# Side-chain swaps in a minibinder against a PemK/MazF family toxin

The target is a type II toxin-antitoxin system PemK/MazF family toxin from Paenibacillaceae: MRFGIMYSQGDILLIPFPYSDMSTTKQRPVLVLSNTTYNRSQSDLVVAAITSNLINKTYSIQITTDDLDEGQLRATSAVRADKIYTFSNQIVIKKFGHLKTPFFSEVKQQLMHLLNE

The starting design is a minibinder of 67 residues: DYEVEMTTKETADNVIRVYRNAPHLFSKKAKRLLKELLKTKDQKLKKKLANQIIARLAFPEEFPNDN

The site spans several of the target's strands and loops, including the stretch from Pro16 to Pro29 and the region from Phe87 to Ile93. The binder's N-terminal segment pairs backbone to backbone with target Thr25 and Gln27. Its first helix approaches target Gln90 and Val92, while its third helix lies across Pro16, Pro18 and the Met22 loop.

All structures and outcomes here are computed, and none has been confirmed by experiment. Each candidate is built on the working design, meaning the best one so far, and is compared with it.

## The first helix, the N-terminal segment and the target's Pro16

Introduce N14H and the prediction is an improvement in binding. Asn14, in the binder's first helix, only grazes target Pro16, Ile91 and Ile93. Histidine rests against both isoleucines and forms a hydrogen bond to the Ile91 backbone, although binder Arg17 loses its bond to the backbone of target Gln90. The imidazole ring plausibly suits this spot because it offers a flat face to the aliphatic side chains and a polar edge to the main chain. His14 enters the working design.

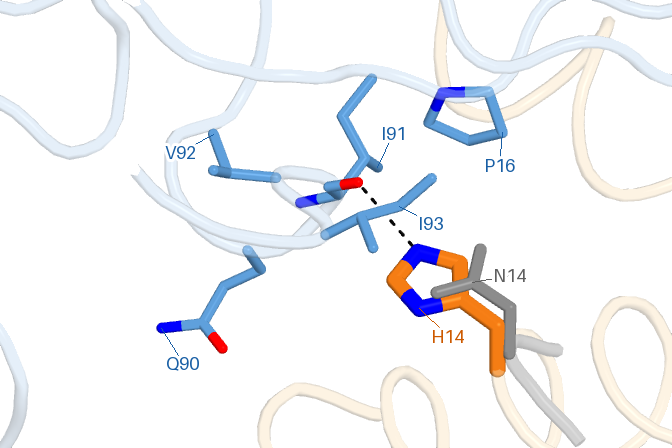
The N14H swap near target Pro16, Ile91 and Ile93, with the old side chain in gray, the new one in orange and target residues in blue. Only one of the repeated predictions is pictured each time, with dashes for its possible hydrogen bonds; the text follows the consensus of the predictions, so the two can differ.

The computed call for E5Y is that binding is flat. Glu5, in the binder's N-terminal segment, lies against target Thr24, and tyrosine extends that contact to Lys26. Binder Glu3 gains a salt bridge to Lys26 and Arg17 a hydrogen bond to the target's Val92 backbone, while binder Gln52 leaves target Met22. These changes bring no net benefit, and Glu5 stays.

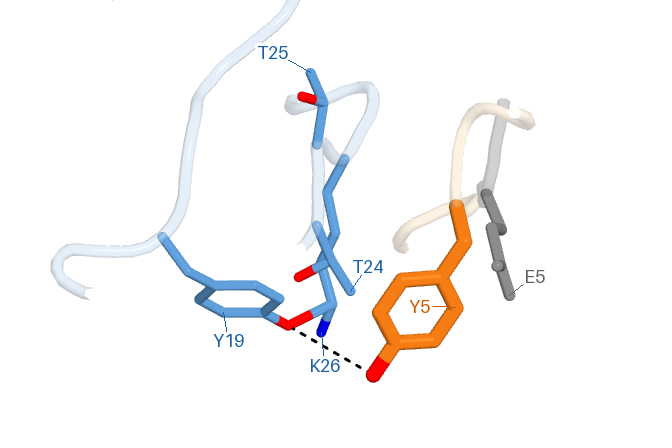
The E5Y swap beside target Thr24, Thr25 and Lys26.

For I54L, predicted binding to the target is steady. Ile54, in the binder's third helix, touches target Pro16 and Pro18, whereas leucine touches Pro16 and Thr25. Binder Tyr2 also gains a hydrogen bond to target Ser77, and binder Gln52 again loses Met22. In this setting the two isomers appear to trade one small contact for another, and the working design keeps Ile54.

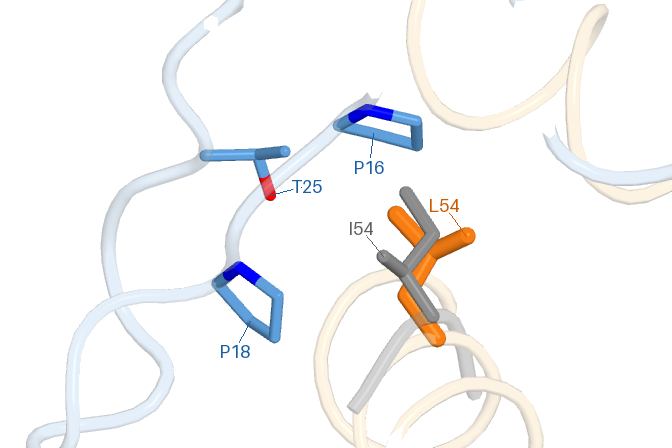
The I54L swap among target Pro16, Pro18 and Thr25.

E5H: no expected change in binding. Like tyrosine, histidine keeps the contact with target Thr24 and adds one with Lys26, and farther away binder Ala58 meets target Pro18. An acid and two different rings perform alike here, which suggests that the side chain at position 5 contributes little at this stage. The swap is not retained.

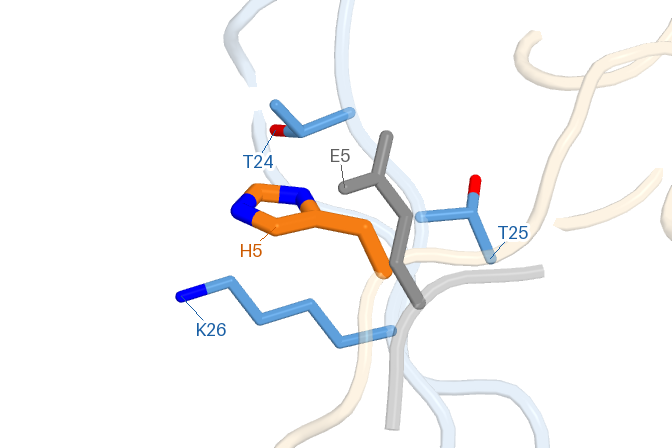
The E5H swap next to target Thr24 and Lys26.

With H14Q in place, the binder is predicted to underperform the working design. Glutamine preserves the hydrogen bond to the target's Ile91 backbone but gives up the side-chain packing against Ile91 and Ile93. New contacts from binder Arg17 to the target's Val92 backbone and from binder Ala58 to target Pro18 do not compensate. The comparison suggests that the hydrogen bond alone does not account for the value of His14, and that the ring's fit against the isoleucines matters. His14 remains.

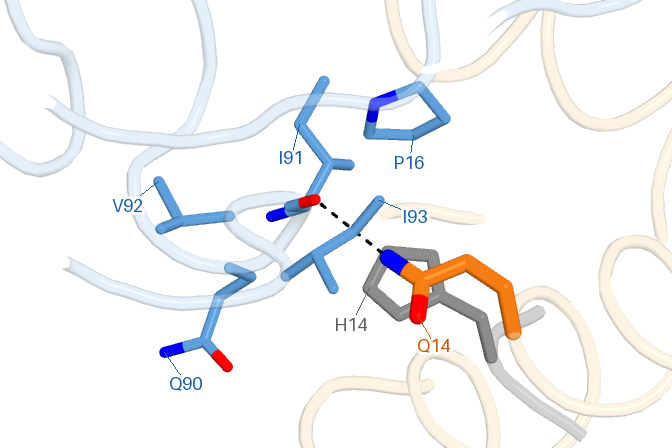
The H14Q swap facing target Ile91 and Ile93.

Introduce M6Y and the result is a decline in predicted binding. Binder Met6 fits among target Pro16, Thr25, Gln27 and Ile93 while its backbone pairs with Thr25. The tyrosine candidate yields no reliable bound structure, so its contacts cannot be read. A reasonable inference is that this space accepts a slender, flexible side chain more readily than a broad, rigid ring. Met6 is kept.

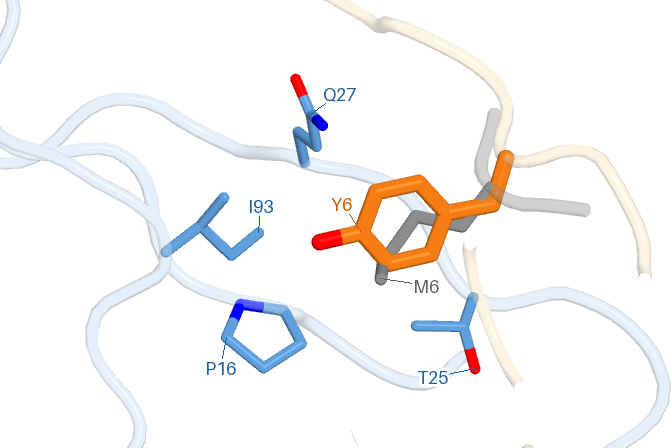
The M6Y swap with target Pro16, Thr25, Gln27 and Ile93.

## The third helix and its neighbors

For N51V, the call is that modelled binding is up. Asn51, in the binder's third helix, touches target Met22 and forms hydrogen bonds to its backbone and to Thr25. Valine gives up those bonds and nestles against Met22 and Thr24, and binder Glu5 and Lys47 each gain a hydrogen bond to Thr24. A small nonpolar side chain costs less to remove from water than an amide, and it may also let the target loop settle against other polar partners. Val51 joins His14 in the working design.

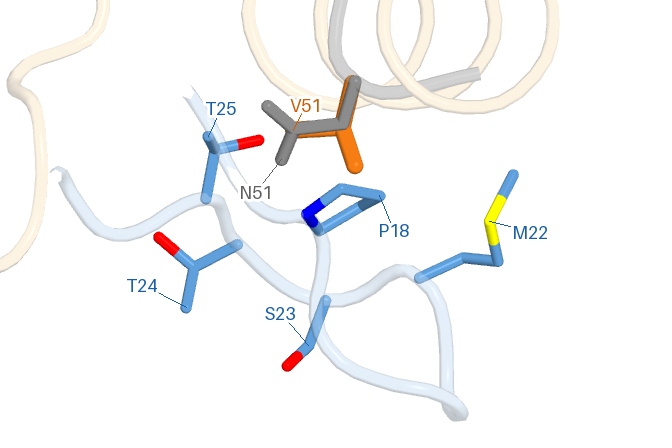
The N51V swap along target Met22, Ser23, Thr24 and Thr25.

For I54L, now made alongside Val51, predicted binding is far lower. Ile54 contacts target Pro16, and leucine again touches both Pro16 and Thr25. This time binder Glu5 and Lys47 lose their hydrogen bonds to target Thr24, and binder Met6 loses contact with target Lys26. Leucine branches farther from the backbone than isoleucine and may disturb the arrangement that forms with Val51, about one helical turn away. A swap that is neutral in one background can thus be costly in another, and Ile54 stays.

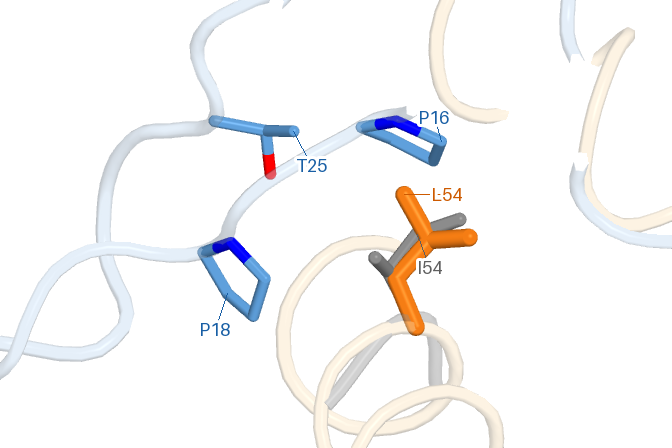
The I54L swap in the Val51 design, with target Pro16, Pro18 and Thr25.

D1N/A58G: a much worse binder, by prediction. At the binder's N-terminus, Asp1 forms a salt bridge with target Arg74, which the neutral asparagine only brushes. In the third helix, Ala58 touches target Phe87, and glycine replaces that contact with a backbone hydrogen bond to Ser88. Binder Val51 gains target Thr25, while Ala55 loses target Pro18. The missing charge, the missing methyl group and glycine's tendency to loosen helices could all contribute, but this candidate cannot separate them. Neither swap is kept.

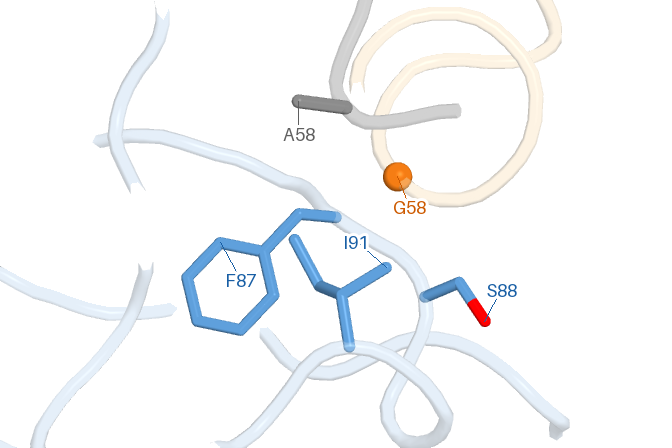
The A58G swap near target Phe87, Ser88 and Ile91.

## The rim around the target's Gln90

With N21K in place, the binder falls short of the working design in predicted binding. Asn21, at the end of the binder's first helix, makes only glancing contact with target Arg2 and Gln90, and lysine merely skims Gln90. Binder Tyr2 gains a hydrogen bond to the backbone of target Arg74. The contacts do not explain the decline, and Asn21 is left in place.

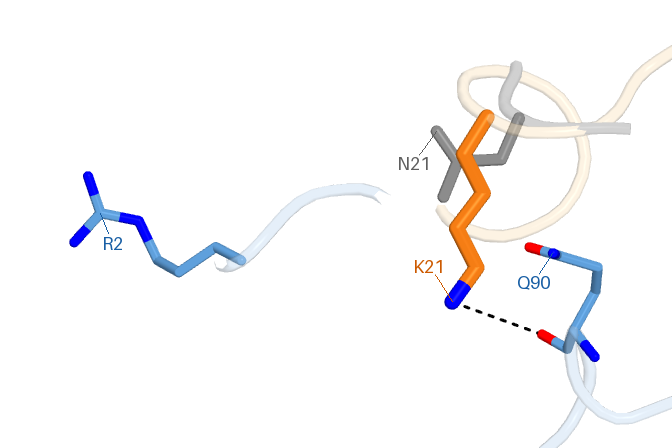
The N21K swap near target Arg2 and Gln90.

Introduce A22R/L25Y and predicted binding drops sharply. Ala22 and Leu25 sit in the loop after the binder's first helix, and both lean on target Gln90. With arginine and tyrosine there, the complex cannot be modelled with confidence. Both swaps add bulk around the same target residue, so crowding is a possible cause, though neither can be singled out. Both are discarded.

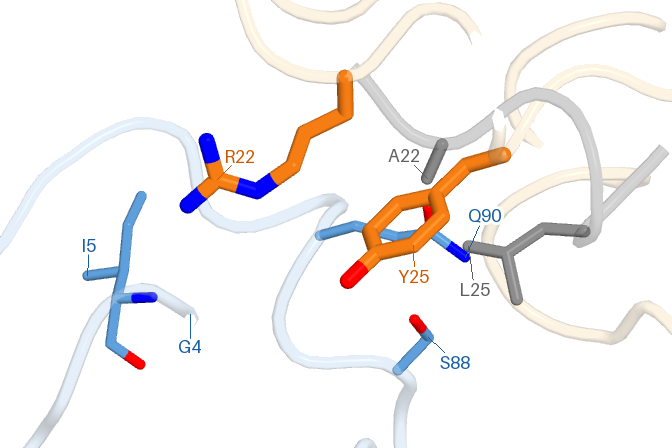
The A22R/L25Y swaps near target Ser88 and Gln90.

The call for N21S is that expected binding is down. Serine forms a hydrogen bond to target Gln90, where binder Asn21 has only marginal contact with that residue and Arg2. The added bond gives no reason for the loss, but it shows that a new polar contact need not improve a design. Asn21 again stays.

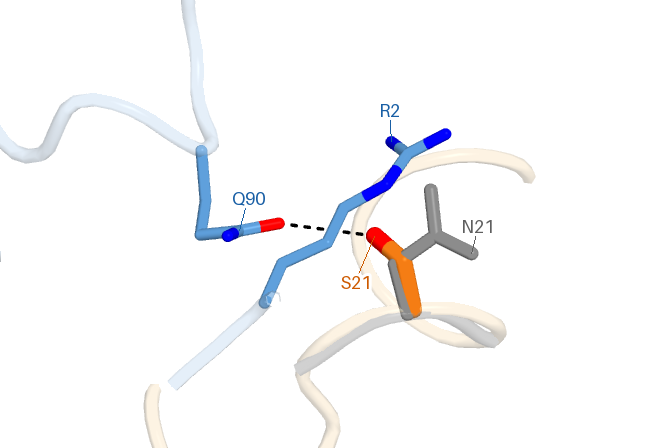
The N21S swap beside target Arg2 and Gln90.

## The Phe17 and Phe87 surface and the edges of the site

For A58L, modelled binding to the target is far higher. Binder Ala58 reaches only target Phe87, whereas leucine lodges against Phe17, Phe87 and Ile91. Nearby, binder Val18 meets target Ile91, binder Leu25 meets target Ser88, and binder Thr11 forms a hydrogen bond to target Thr25. Binder Ala55 and Phe59 lose target Pro18 and Phe87, respectively. Leucine probably fills a hydrophobic hollow that alanine leaves mostly empty, and it is also well suited to a helix. Leu58 is carried forward.

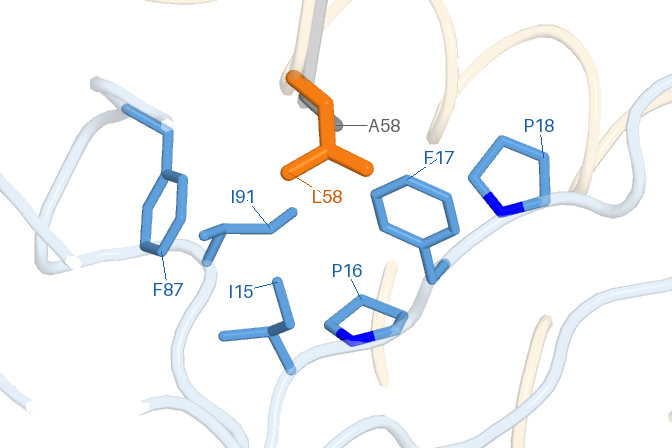
The A58L swap among target Phe17, Phe87 and Ile91.

V4R/N21K: a better binder, as computed. Arg4 preserves the backbone pairing that binder Val4 makes with target Gln27 and also lays its side chain against that residue. Unlike Asn21, binder Lys21 rests on target Gln90 and forms a hydrogen bond to its backbone. Binder Tyr2 gains a backbone hydrogen bond to target Gln27 and Glu3 a contact with target Pro29, while binder Thr11, Val51 and Ile54 all lose target Thr25.

N21K alone is unfavorable in the earlier Ala58 design, where lysine hardly reaches Gln90. The gain here could come from Arg4, from a better placement of Lys21 once Leu58 is present, or from both, and no candidate separates these possibilities. Both swaps enter the working design.

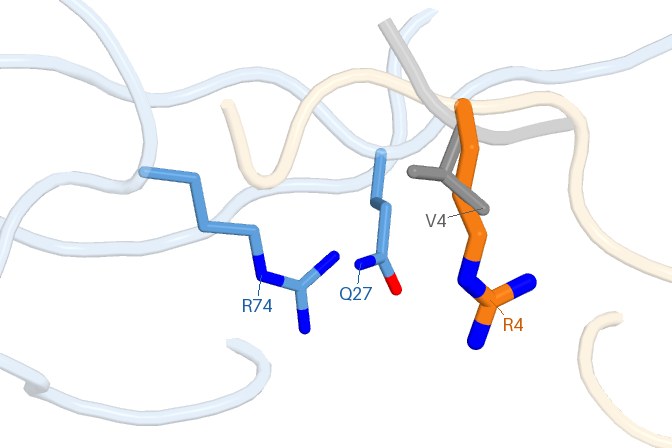
The V4R swap with target Gln27 and Arg74.

With L58Q in place, the binder is predicted to underperform the working design by a wide margin. Binder Leu58 is surrounded by target Phe17, Pro18, Phe87 and Ile91. Glutamine keeps only Ile91 and forms a hydrogen bond to the Pro16 backbone. Binder Phe59 loses target Phe17 and Glu3 loses target Pro29, while binder Ile54 and Phe63 pick up target Pro18 and Met22. Because glutamine is close to leucine in size, the result suggests that this hollow needs nonpolar surface as well as volume. Leu58 is retained.

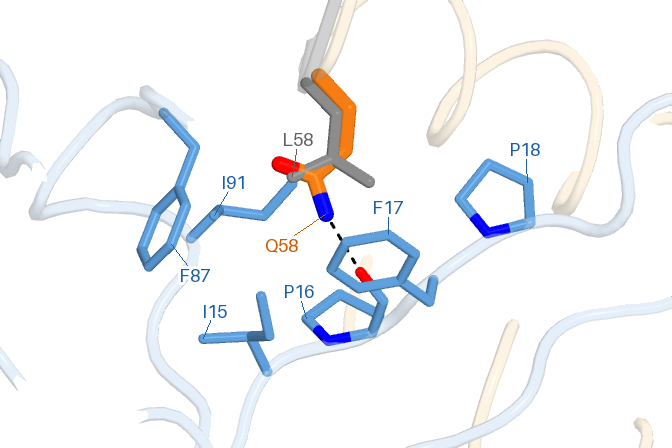
The L58Q swap among target Pro16, Phe17, Pro18, Phe87 and Ile91.

Introduce A22E and expected binding declines. Binder Ala22 and its glutamate replacement both touch target Gln90, so the contacts alone do not account for the difference. A larger, charged side chain that gains no polar partner may be poorly accommodated, which would also fit the earlier candidate carrying Arg22. Ala22 stays.

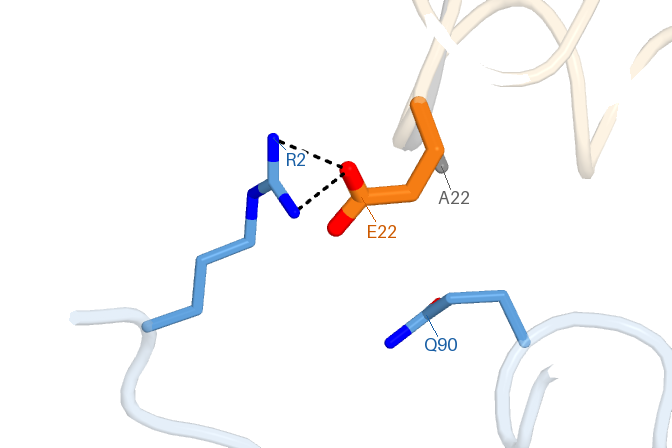
The A22E swap near target Arg2 and Gln90.

## The resulting interface

The best design carries V4R/N14H/N21K/N51V/A58L. Its predicted binding is far better than that of the starting design, and its interface is modelled with confidence.

Its sequence is: DYEREMTTKETADHVIRVYRKAPHLFSKKAKRLLKELLKTKDQKLKKKLAVQIIARLLFPEEFPNDN

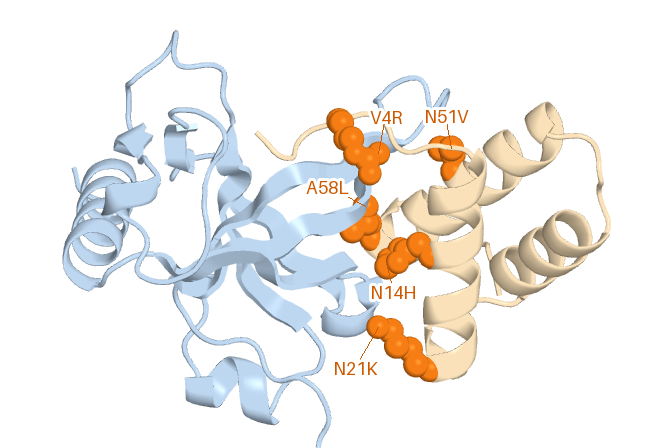
The final complex, with the target in pale blue, the binder in pale orange and the side chains that differ from the start as orange spheres.

## What the target favors

The predictions favor a sizable aliphatic side chain, leucine, at binder position 58, against target Phe17, Pro18, Phe87 and Ile91. At position 14 they favor histidine, which combines packing against target Ile91 and Ile93 with a backbone hydrogen bond. Glutamine is poorer at both positions despite forming a hydrogen bond in each. Toward the target's Met22 loop, the preference is for a compact, nonpolar Val51, with Ile54 kept rather than exchanged for leucine once that valine is present.

The favored designs preserve the N-terminal backbone pairing with target Thr25 and Gln27, anchored by a flexible Met6 where tyrosine is best avoided. Position 5 is permissive in the background tested. Arg4 and Lys21 are supported only as a pair in the Leu58 design. Around target Gln90, the predictions favor keeping the binder's small Ala22 with Leu25 and avoiding serine at position 21 or added bulk and charge in that loop. Across the site, they reward close nonpolar fit more consistently than an additional hydrogen bond.